# Nanobody mutations against a DUF2283 domain-containing protein, trial by trial

The target is the DUF2283 domain-containing protein from Actinomycetota, possibly one domain of a longer chain.

Target sequence: MSLRAGPYTFNHVTYDGPSDVLYAAIASPGAAAERRPTPEAHVLRFDSRGRFAGIILVSPREQLEREGGVFISLPDGSRARVQGFDRLLGDTNEY

Starting binder, a nanobody numbered sequentially from its first residue: DVQLVESGGGLVQPGGSLRLSCAASESIFKLHNMAWYRQGPGEQRELVAVILRDGRTFYADSVKGRFTISRDNAKNMVYLLMSNLRPEDTAVYYCNRTDPGPWGQGTQVTVSS

Modelled complex:
């Protein structure tokens, strides 16, 4: 499963349901050299060369339910809707 | 309902330390990712630090290395240990979950100029 936000595609996605935290990496999971919180309380991850490497979505299920979408401020300052997360939840929701 | 009570603020000299506390009244507190925010005079509220339910933490660059967020899930408490305080840290500090609900009163931190 992949996610998209603005021009970025995150091909390595892991969702921790008990904590409601989603980890998404562009190329591969790994230790970030730098982490920068966003106004939405999410986290941008950068590698040791300063390149944007991934995101951590904090409480994306709560945000989707209360606000109708998951949004994140990208490194260039633009606010993007995260695409693909609601599909991930639908696949795991058997109510 | 969740009710958040911030405390521990006060007047402190530059270079000083304070420990803020956040008490939540709801038993589901331990199921939420929590954060501290602050709002300085004439400024918008900004995120300071995040702590996940599993204890992992993230910090704004402006406080990294000086502030430590922690939680005690058994007591429904979140803390912010602030060290090496600067005048620009002067603000009302608020805790909330990361997708915030209603705000508490906050606690004023004033670092003398």
């Amino acid at each position: 499963m992949s996610l998209r936000a603005g021009p970025y595609t995150f091909n390595h996605v892991t969702y921790d349901g008990p904590s409601d935290v989603l980890y998404a990496a562009i190329a591969s999971p790994g230790a970030a050299a730098e982490r920068r919180p966003t106004p939405e309380a999410h986290v941008l991850r950068f590698d040791s060369r300063g390149r944007f490497a991934g995101i951590i979505l904090v409480s994306p299920r709560e945000q989707l339910e209360r606000e109708g979408g998951v949004f994140i401020s990208l490194p260039d300052g633009s606010r993007a809707r995260v695409q693909g997360f609601d599909r991930l939840l639908g696949d795991t929701n058997e109510y | 309902d969740v009710q958040l009570v911030e405390s521990g603020g006060g007047l402190v000299q530059p270079g000083g330390s304070l420990r803020l506390s956040c008490a939540a009244s709801e038993s589901i507190f331990k199921l939420h990712n929590m954060a501290w925010y602050r709002q300085g005079p004439g400024e918008q509220r900004e995120l300071v630090a995040v702590i996940l339910r599993d204890g992992r933490t993230f910090y704004a660059d402006s406080v990294k290395g000086r502030f430590t967020i922690s939680r005690d899930n058994a007591k429904n408490m979140v803390y912010l240990l602030m060290s090496n305080l600067r005048p620009e840290d002067t603000a009302v500090y608020y805790c909330n979950r990361t997708d915030p609900g209603p705000w508490g009163q906050g606690t004023q931190v004033t670092v003398s100029s």

Structures and outcomes alike are computed, not measured: a structure prediction model proposes each complex, and its scoring of the interface decides whether a mutation counts as helping or hurting.

## Trial 1: Arginine 56 to glutamate

We start in CDR2, the nanobody's second binding loop. The parent, meaning the best design so far, is here the starting binder. Its Arg56 hydrogen-bonds to the target's Tyr23 and lies against that ring. The mutation is arginine 56 to glutamate, which reverses the charge.

This is predicted to boost binding by a large margin, and the glutamate design becomes the new parent. Glu56 keeps a hydrogen bond to target Tyr23 and adds a salt bridge with target Arg35. The likely reason is charge: an acid suits a basic neighbor.

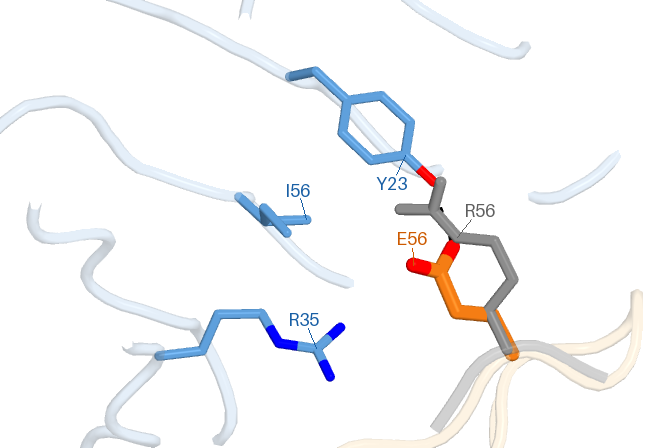
Close-up of arginine 56 to glutamate, with the old side chain in gray, the new one in orange, and target residues Tyr23, Arg35 and Ile56 in blue. Each close-up shows one of several predicted models, with close polar atoms joined by dashes; the discussion ignores those that don't recur across predictions.

## Trial 2: Phenylalanine 58 to tyrosine

Two residues along, still in CDR2, Phe58 rests its ring against the target's Arg35, Val43 and Ile56. The mutation is phenylalanine 58 to tyrosine, which keeps the aromatic ring and adds a hydroxyl.

The prediction shows no real difference, so the parent stays. Tyr58 touches the same three target residues. It seems the ring does the work here, and the added hydroxyl neither earns a new contact nor costs an old one.

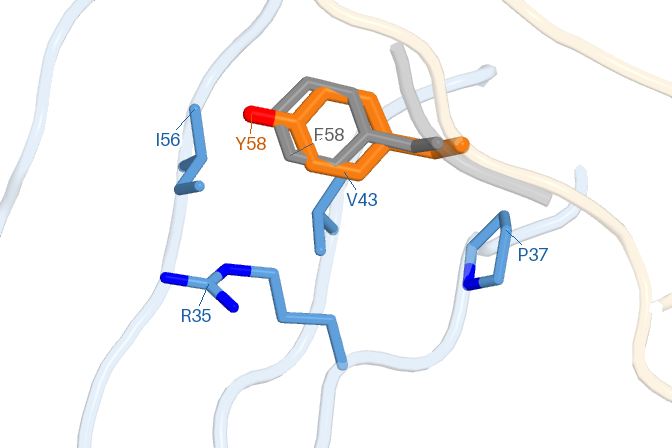
Close-up of phenylalanine 58 to tyrosine, with target residues Arg35, Pro37, Val43 and Ile56.

## Trial 3: Arginine 97 to tryptophan

Now to CDR3, the third binding loop. In the parent, Arg97 forms a salt bridge with target Glu62. It also lies against target Arg66, a residue of its own charge. The mutation is arginine 97 to tryptophan, trading a positive charge for a large aromatic ring.

The mutation comes out behind in the prediction, and the parent is kept. Trp97 makes no lasting contact with the target. A neutral ring cannot replace the salt bridge to Glu62, and that loss plausibly outweighs any relief from moving a positive charge away from Arg66.

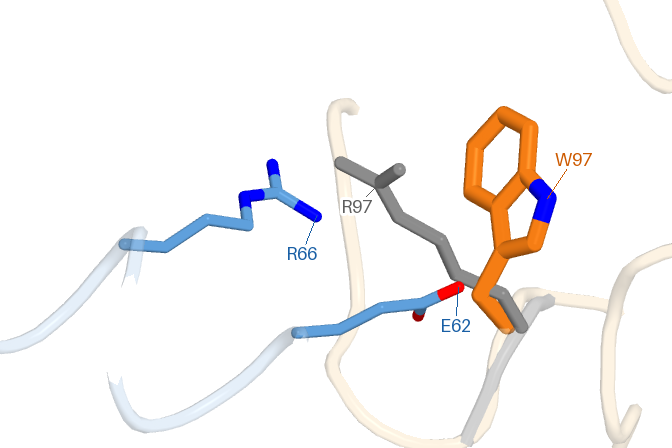
Close-up of arginine 97 to tryptophan, with target residues Glu62 and Arg66.

## Trial 4: Glutamate 56 to alanine

We return to position 56, where the parent now carries glutamate. Glu56 hydrogen-bonds to target Tyr23 and pairs with target Arg35. The mutation is glutamate 56 to alanine, which removes the charge and most of the side chain.

The predicted effect is negative, and glutamate remains in the parent. Ala56 holds on to nothing on the target. Alanine can form neither the side-chain hydrogen bond nor the salt bridge, which supports the idea that the acid itself matters here.

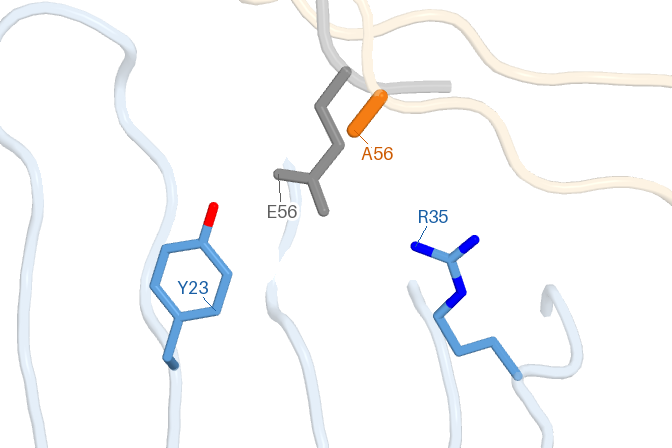
Close-up of glutamate 56 to alanine, with target residues Tyr23 and Arg35.

## Trial 5: Asparagine 33 to threonine

Asn33 sits in CDR1, the first binding loop, and it is busy. Its side chain hydrogen-bonds to the backbone of target Ser19 and to target Ser59, and it also lies against target Val58. The mutation is asparagine 33 to threonine, which is still polar but has no amide.

This is predicted to diminish binding severely, and the parent is unchanged. The model no longer settles on a reliable arrangement of the two proteins, so there are no new contacts to read. One inference is that threonine's single hydroxyl cannot stand in for the amide's hydrogen bonding.

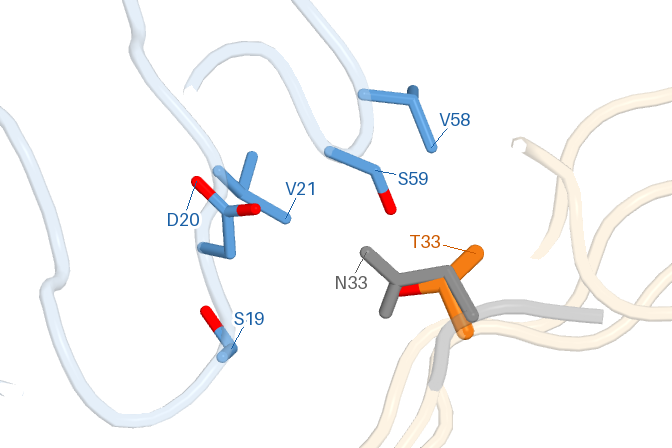
Close-up of asparagine 33 to threonine, with target residues Ser19, Asp20, Val21, Val58 and Ser59.

## Trial 6: Threonine 98 to proline

In CDR3, the parent's Thr98 nestles against target Ala41 and Val58 and hydrogen-bonds to target Ser59. The mutation is threonine 98 to proline, which gives up the hydroxyl for a compact, rigid ring.

The prediction calls it roughly even, so threonine stays in the parent. Pro98 keeps its contact with target Val58 but loses those with Ala41 and Ser59. Its compact nonpolar ring may offset part of what is lost, though the contacts alone don't show why the balance comes out level.

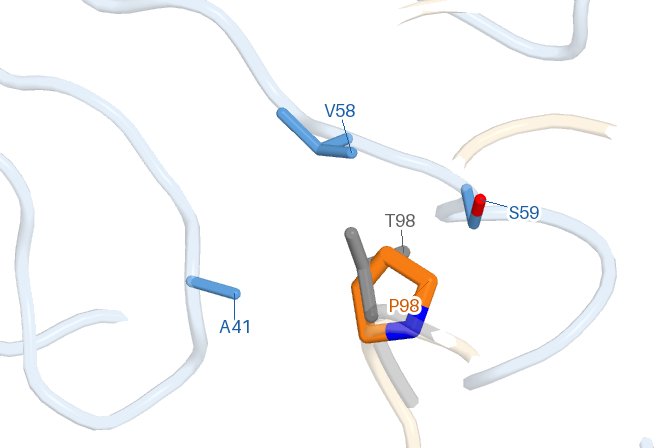
Close-up of threonine 98 to proline, with target residues Ala41, Val58 and Ser59.

## Trial 7: Threonine 98 to phenylalanine

The position is the same, and so is the parent: Thr98 still touches target Ala41 and Val58 and bonds to Ser59. This time the mutation is threonine 98 to phenylalanine, a much larger and wholly nonpolar side chain.

Predicted binding falls sharply, and the parent holds. The model loses its grip on how the partners dock. Size is the likely problem, since compact proline was tolerated at this position and the bulky ring is not.

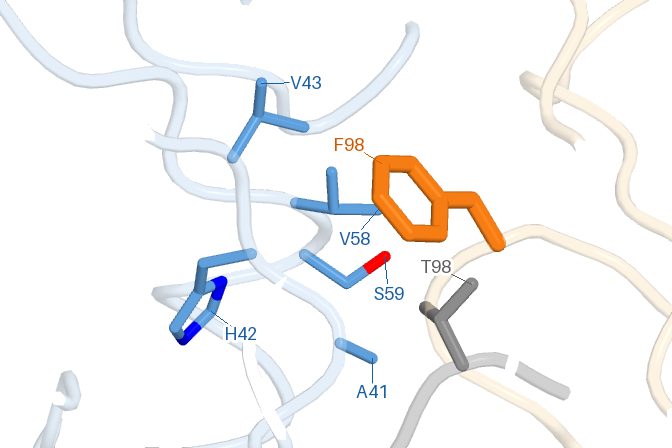
Close-up of threonine 98 to phenylalanine, with target residues Ala41, His42, Val43, Val58 and Ser59.

## Trial 8: Asparagine 33 to phenylalanine

Back in CDR1, Asn33 still has its hydrogen bonds to the backbone of target Ser19 and to target Ser59, plus its contact with Val58. The mutation is asparagine 33 to phenylalanine, swapping a polar amide for an aromatic ring.

The predicted effect is strongly negative, and asparagine remains. Again no dependable docking emerges. Phenylalanine's side chain cannot make the amide's hydrogen bonds, and its bulk may add to the trouble. With threonine failing here too, the amide looks hard to replace.

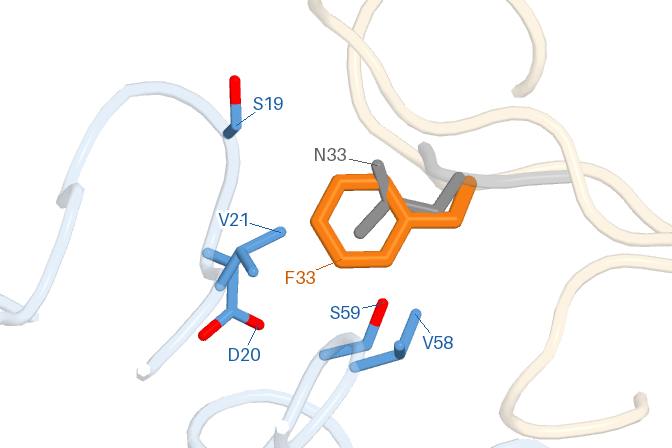
Close-up of asparagine 33 to phenylalanine, the variant laid onto the earlier design's pose, with target residues Ser19, Asp20, Val21, Val58 and Ser59.

## Trial 9: Threonine 57 to valine

Thr57 lies in CDR2 between two residues that do touch the target, yet it makes no lasting contact itself. The mutation is threonine 57 to valine, similar in size but without the hydroxyl.

Predicted binding hardly moves, and the parent carries on. Val57 doesn't engage the target either. That fits a position away from the interface, where a small change in polarity has little to act on.

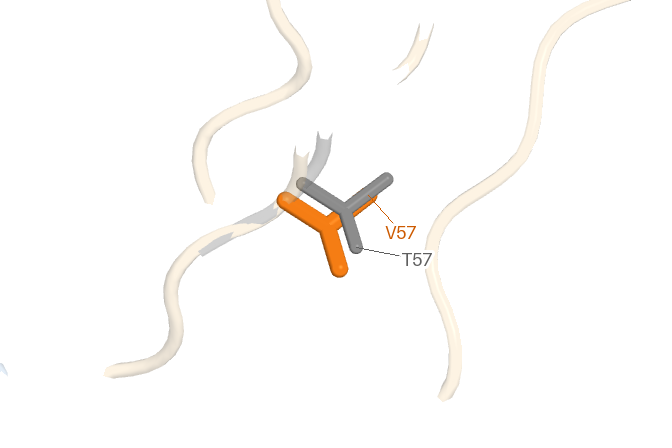
Close-up of threonine 57 to valine, with no target residue close enough to be drawn.

## Trial 10: Valine 50 to glutamate

Val50, at the start of CDR2, only grazes target Ala41 and Val58. The mutation is valine 50 to glutamate, which puts a negative charge beside two nonpolar residues.

This is predicted to diminish binding by a wide margin, so the parent keeps its valine. The model finds no trustworthy pose for the complex. A charge placed against nonpolar neighbors, with no partner evident, is the probable cause.

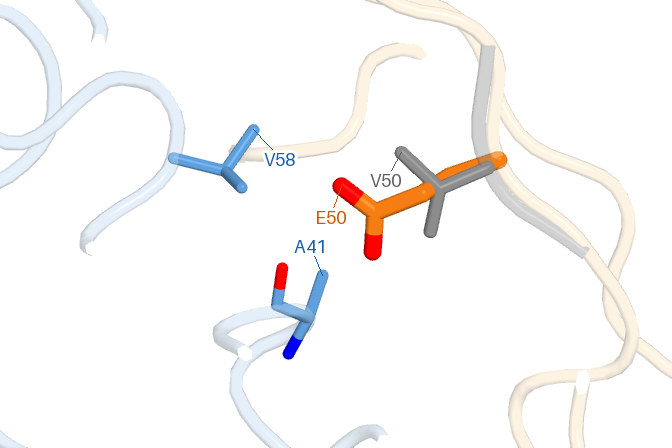
Close-up of valine 50 to glutamate, the variant laid onto the earlier design's pose, with target residues Ala41 and Val58.

## Trial 11: Threonine 57 to tyrosine

Position 57 comes up again, with Thr57 still free of the target. The mutation is threonine 57 to tyrosine, a far larger aromatic side chain.

It comes out behind in the prediction, and the parent stands. Tyr57 gains no lasting contact, while the binder's Leu47, a framework residue, loses its contact with target Pro37. The larger side chain may disturb its surroundings without paying for itself, though the link to Leu47 is only a guess.

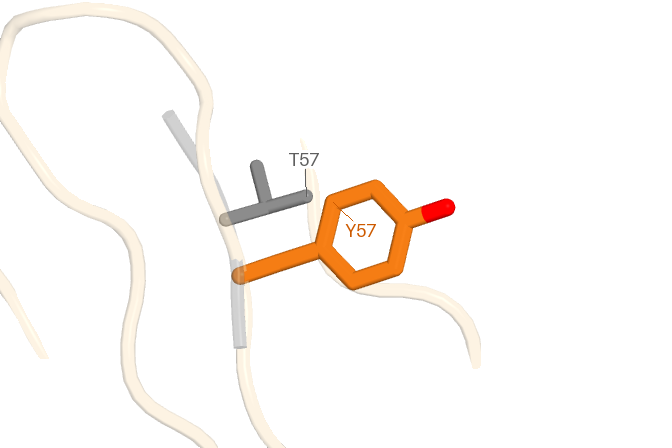
Close-up of threonine 57 to tyrosine, with no target residue close enough to be drawn.

## Trial 12: Tyrosine 59 to phenylalanine

Next door in CDR2, Tyr59 brushes target Arg35 and Pro37. The mutation is tyrosine 59 to phenylalanine, which removes only the hydroxyl.

The two designs are predicted to bind about equally well, and tyrosine stays. Phe59 still brushes target Pro37 but no longer reaches Arg35. The ring is retained and the contact was light from the beginning, so it makes sense that little changes.

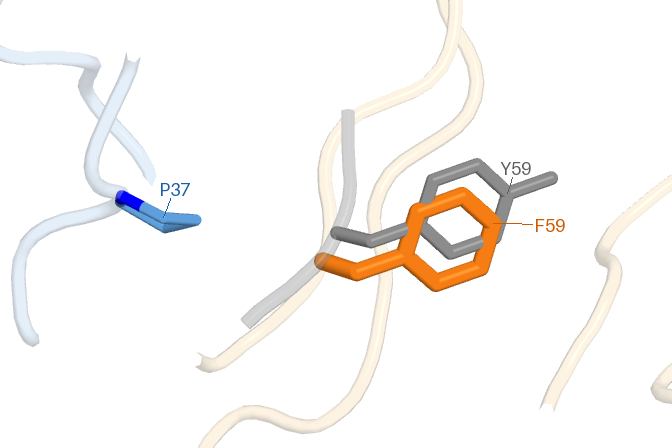
Close-up of tyrosine 59 to phenylalanine, with target residue Pro37.

## Trial 13: Arginine 53 to leucine

Arg53, also in CDR2, uses its side chain to hydrogen-bond to the backbone of target Pro18. The mutation is arginine 53 to leucine, which replaces a long charged side chain with a shorter nonpolar one.

The predicted effect is positive, and the leucine design becomes the new parent, keeping Glu56. Leu53 itself makes no lasting contact, and the hydrogen bond to Pro18 is gone. Nearby, the binder's His32 now rests against target Ser19. That one gain doesn't clearly explain the improvement, so the cause stays open.

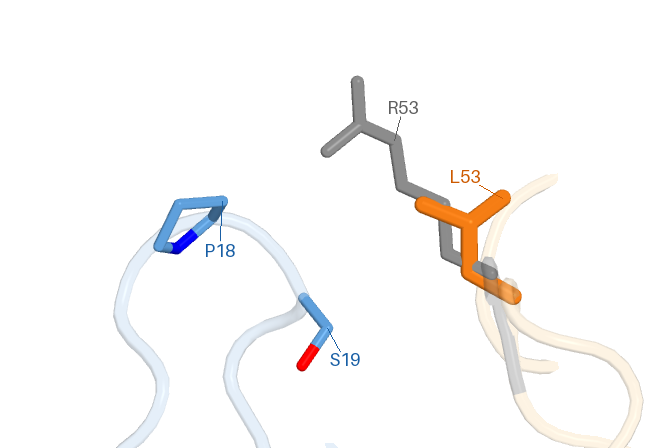
Close-up of arginine 53 to leucine, with target residues Pro18 and Ser19.

## Trial 14: Methionine 34 to leucine

Met34 is in CDR1 but has no lasting contact with the target. The mutation is methionine 34 to leucine, one nonpolar side chain for another of a different shape.

Predicted binding drops heavily, and the parent keeps methionine. Leu34 doesn't touch the target either, but contacts shift elsewhere in the binder. His32 gains a hydrogen bond to target Glu62 and leaves Ser19, which Leu53 now touches. Asp54 comes near target Asp16, an unfavorable pairing of like charges. Leu47 loses target Pro37, and Val50 loses Ala41. An indirect effect seems likely, but these changes don't fully account for so large a drop.

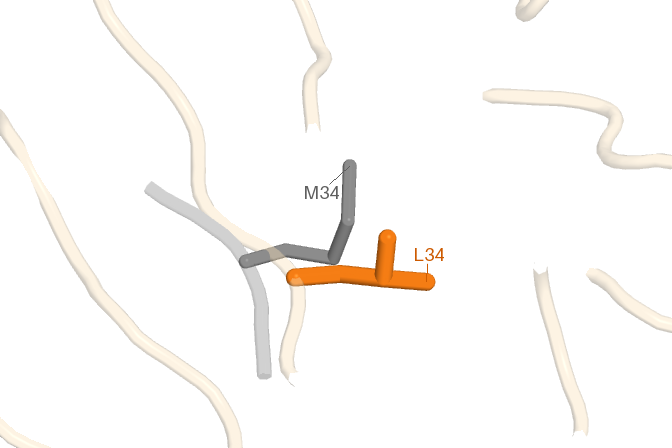
Close-up of methionine 34 to leucine, with no target residue close enough to be drawn.

## Trial 15: Aspartate 99 to phenylalanine

In CDR3, Asp99 forms a salt bridge with target Arg66 and touches target Gln63, while sitting near the like-charged Glu67. The mutation is aspartate 99 to phenylalanine, charge exchanged for a nonpolar ring.

The prediction sees no meaningful change, and aspartate remains. Phe99 spreads over target Ser59, Glu62, Gln63 and Arg66, and the binder's Pro100 now meets Glu67, while Arg97 no longer lies against Glu62. Broader contact from the ring may make up for the lost salt bridge.

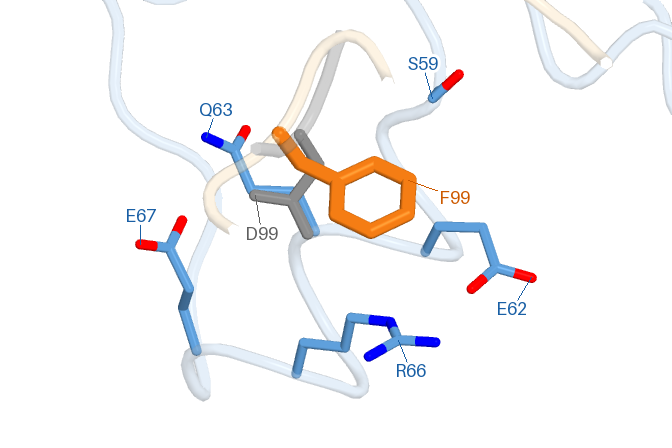
Close-up of aspartate 99 to phenylalanine, with target residues Ser59, Glu62, Gln63, Arg66 and Glu67.

## Trial 16: Threonine 98 to methionine

Thr98 keeps its familiar contacts in the current parent: target Ala41, Val58 and a hydrogen bond to Ser59. The mutation is threonine 98 to methionine, long, flexible and nonpolar.

This is predicted to weaken binding greatly, and the parent survives. The docking is no longer well defined. As with phenylalanine, a larger side chain appears to be more than this spot can take, and methionine's flexibility doesn't rescue it.

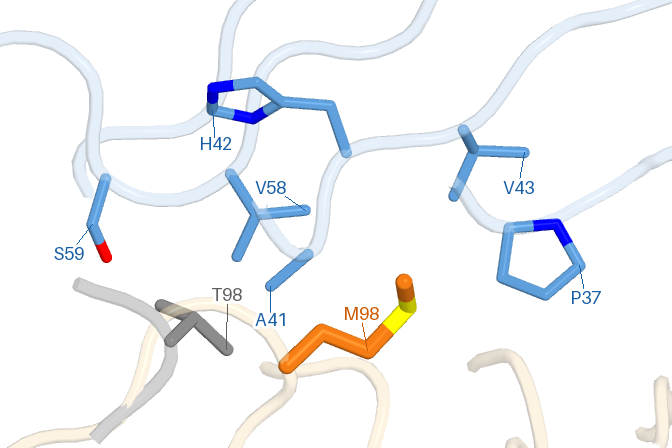
Close-up of threonine 98 to methionine, with target residues Pro37, Ala41, His42, Val43, Val58 and Ser59.

## Trial 17: Phenylalanine 58 to tryptophan

Phe58 now touches target Arg35, Pro37, Val43 and Ile56. The mutation is phenylalanine 58 to tryptophan, still aromatic but with a bigger, double ring.

The mutation falls far behind in the prediction, so phenylalanine stays. The model can't place the complex with confidence. Tyrosine, close to phenylalanine in size, was tolerated at this position, so the extra bulk of tryptophan is the likelier fault.

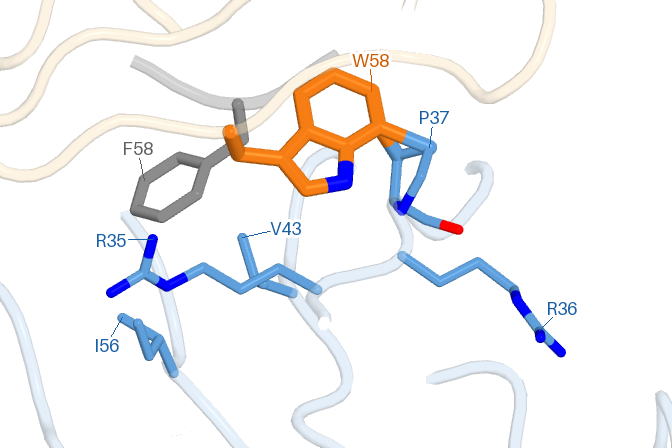
Close-up of phenylalanine 58 to tryptophan, with target residues Arg35, Arg36, Pro37, Val43 and Ile56.

## Trial 18: Threonine 98 to alanine

One more change at position 98, where Thr98 still contacts target Ala41 and Val58 and bonds to Ser59. The mutation is threonine 98 to alanine, smaller and without a hydroxyl.

Binding is predicted to diminish, though less drastically than with phenylalanine or methionine, and the parent is retained. Ala98 makes only glancing contact with target Glu40, Ala41, Val58 and Ser59, and the binder's Arg97 no longer lies against Glu62. Alanine is probably too small to fill the space, and it cannot make the side-chain hydrogen bond.

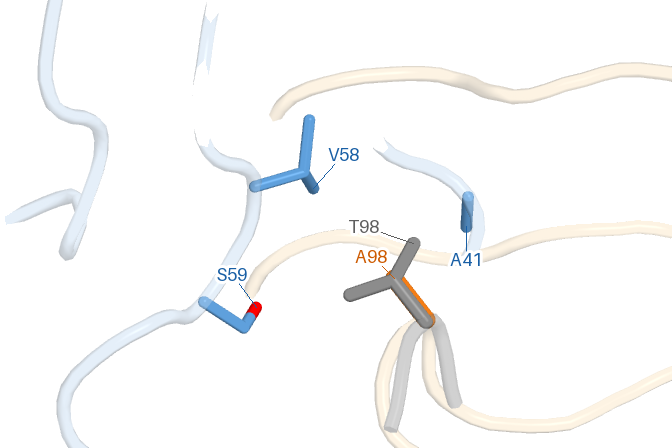
Close-up of threonine 98 to alanine, with target residues Ala41, Val58 and Ser59.

## Trial 19: Proline 100 to serine

Pro100, further along CDR3, makes only slight contact with target Arg66. The mutation is proline 100 to serine, a rigid nonpolar ring for a small polar side chain.

This comes out ahead in the prediction, and serine joins the parent. Ser100 hydrogen-bonds to target Glu67, a bond proline's side chain cannot make. The neighborhood shifts too. The binder's Tyr37 hydrogen-bonds to the backbone of target Pro39, and Asp99 touches Pro39. Thr98 exchanges its contacts with Ala41, Val58 and Ser59 for a hydrogen bond to the backbone of Glu40. The new polar contacts probably help, but their separate shares can't be told apart.

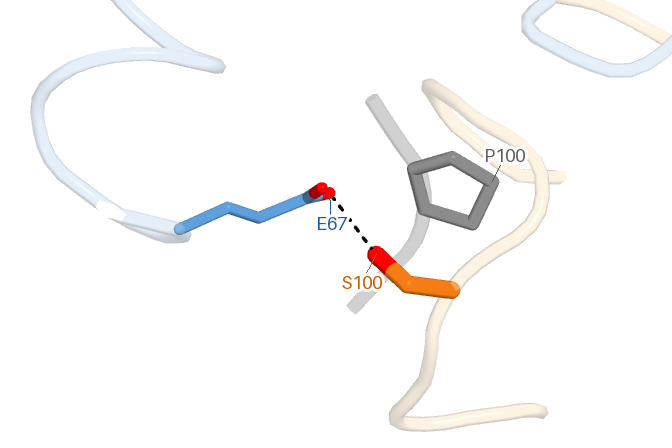
Close-up of proline 100 to serine, the old binder laid onto the new pose, with target residue Glu67.

## The final design

The last parent is the overall best. It carries arginine 53 to leucine, arginine 56 to glutamate and proline 100 to serine, and it is predicted to bind far better than the starting binder, with a confidently modelled interface.

Final binder sequence: DVQLVESGGGLVQPGGSLRLSCAASESIFKLHNMAWYRQGPGEQRELVAVILLDGETFYADSVKGRFTISRDNAKNMVYLLMSNLRPEDTAVYYCNRTDSGPWGQGTQVTVSS

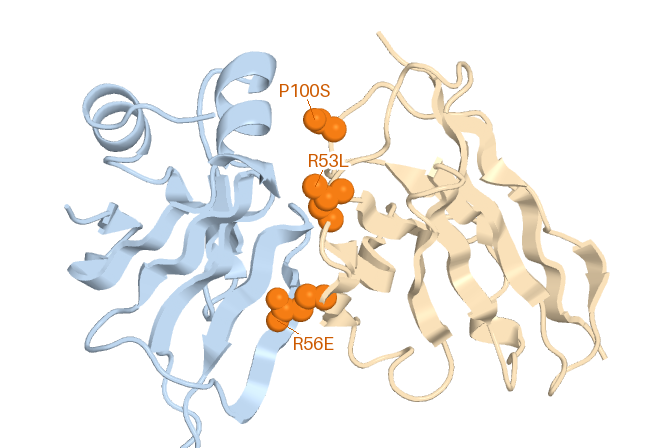
The whole final complex, with the target in pale blue, the binder in pale orange, and the side chains that differ from the start as orange spheres.

## What this target wants from a binder

In CDR2, the predictions favor an acid at position 56, facing target Arg35: glutamate outdoes both arginine and alanine. Position 58 wants a single aromatic ring against Arg35, Pro37, Val43 and Ile56. Phenylalanine and tyrosine serve equally, while tryptophan seems too big. Position 50 is best left small and nonpolar beside Ala41, and a negative charge there should be avoided. Leucine is favored over arginine at 53, for reasons the contacts leave unclear.

In CDR1, keep Asn33. Its amide bonds to Ser19 and Ser59, and neither threonine nor phenylalanine replaces it. Keep Met34 as well, even though it doesn't touch the target.

In CDR3, Arg97 suits acidic Glu62. Position 98 favors threonine, accepts proline, suffers with alanine and fails with phenylalanine or methionine. Those tests all predate the shift in Thr98's contacts, so they may transfer imperfectly to the final design. Position 99 takes aspartate or phenylalanine about equally well, also as judged before that shift. Serine at 100 is favored over proline, with a hydrogen bond to Glu67 as the likely benefit.

Away from direct contact, expect little reward: valine at 57 changes nothing, and tyrosine there hurts. Leu47 and Leu52 also cover nonpolar parts of the target, but no mutation tests them, so their importance remains an assumption.

The overall pattern is to match charge with opposite charge at the rim, keep nonpolar side chains of modest size against the target's nonpolar patch, and preserve the polar side chains that already have partners.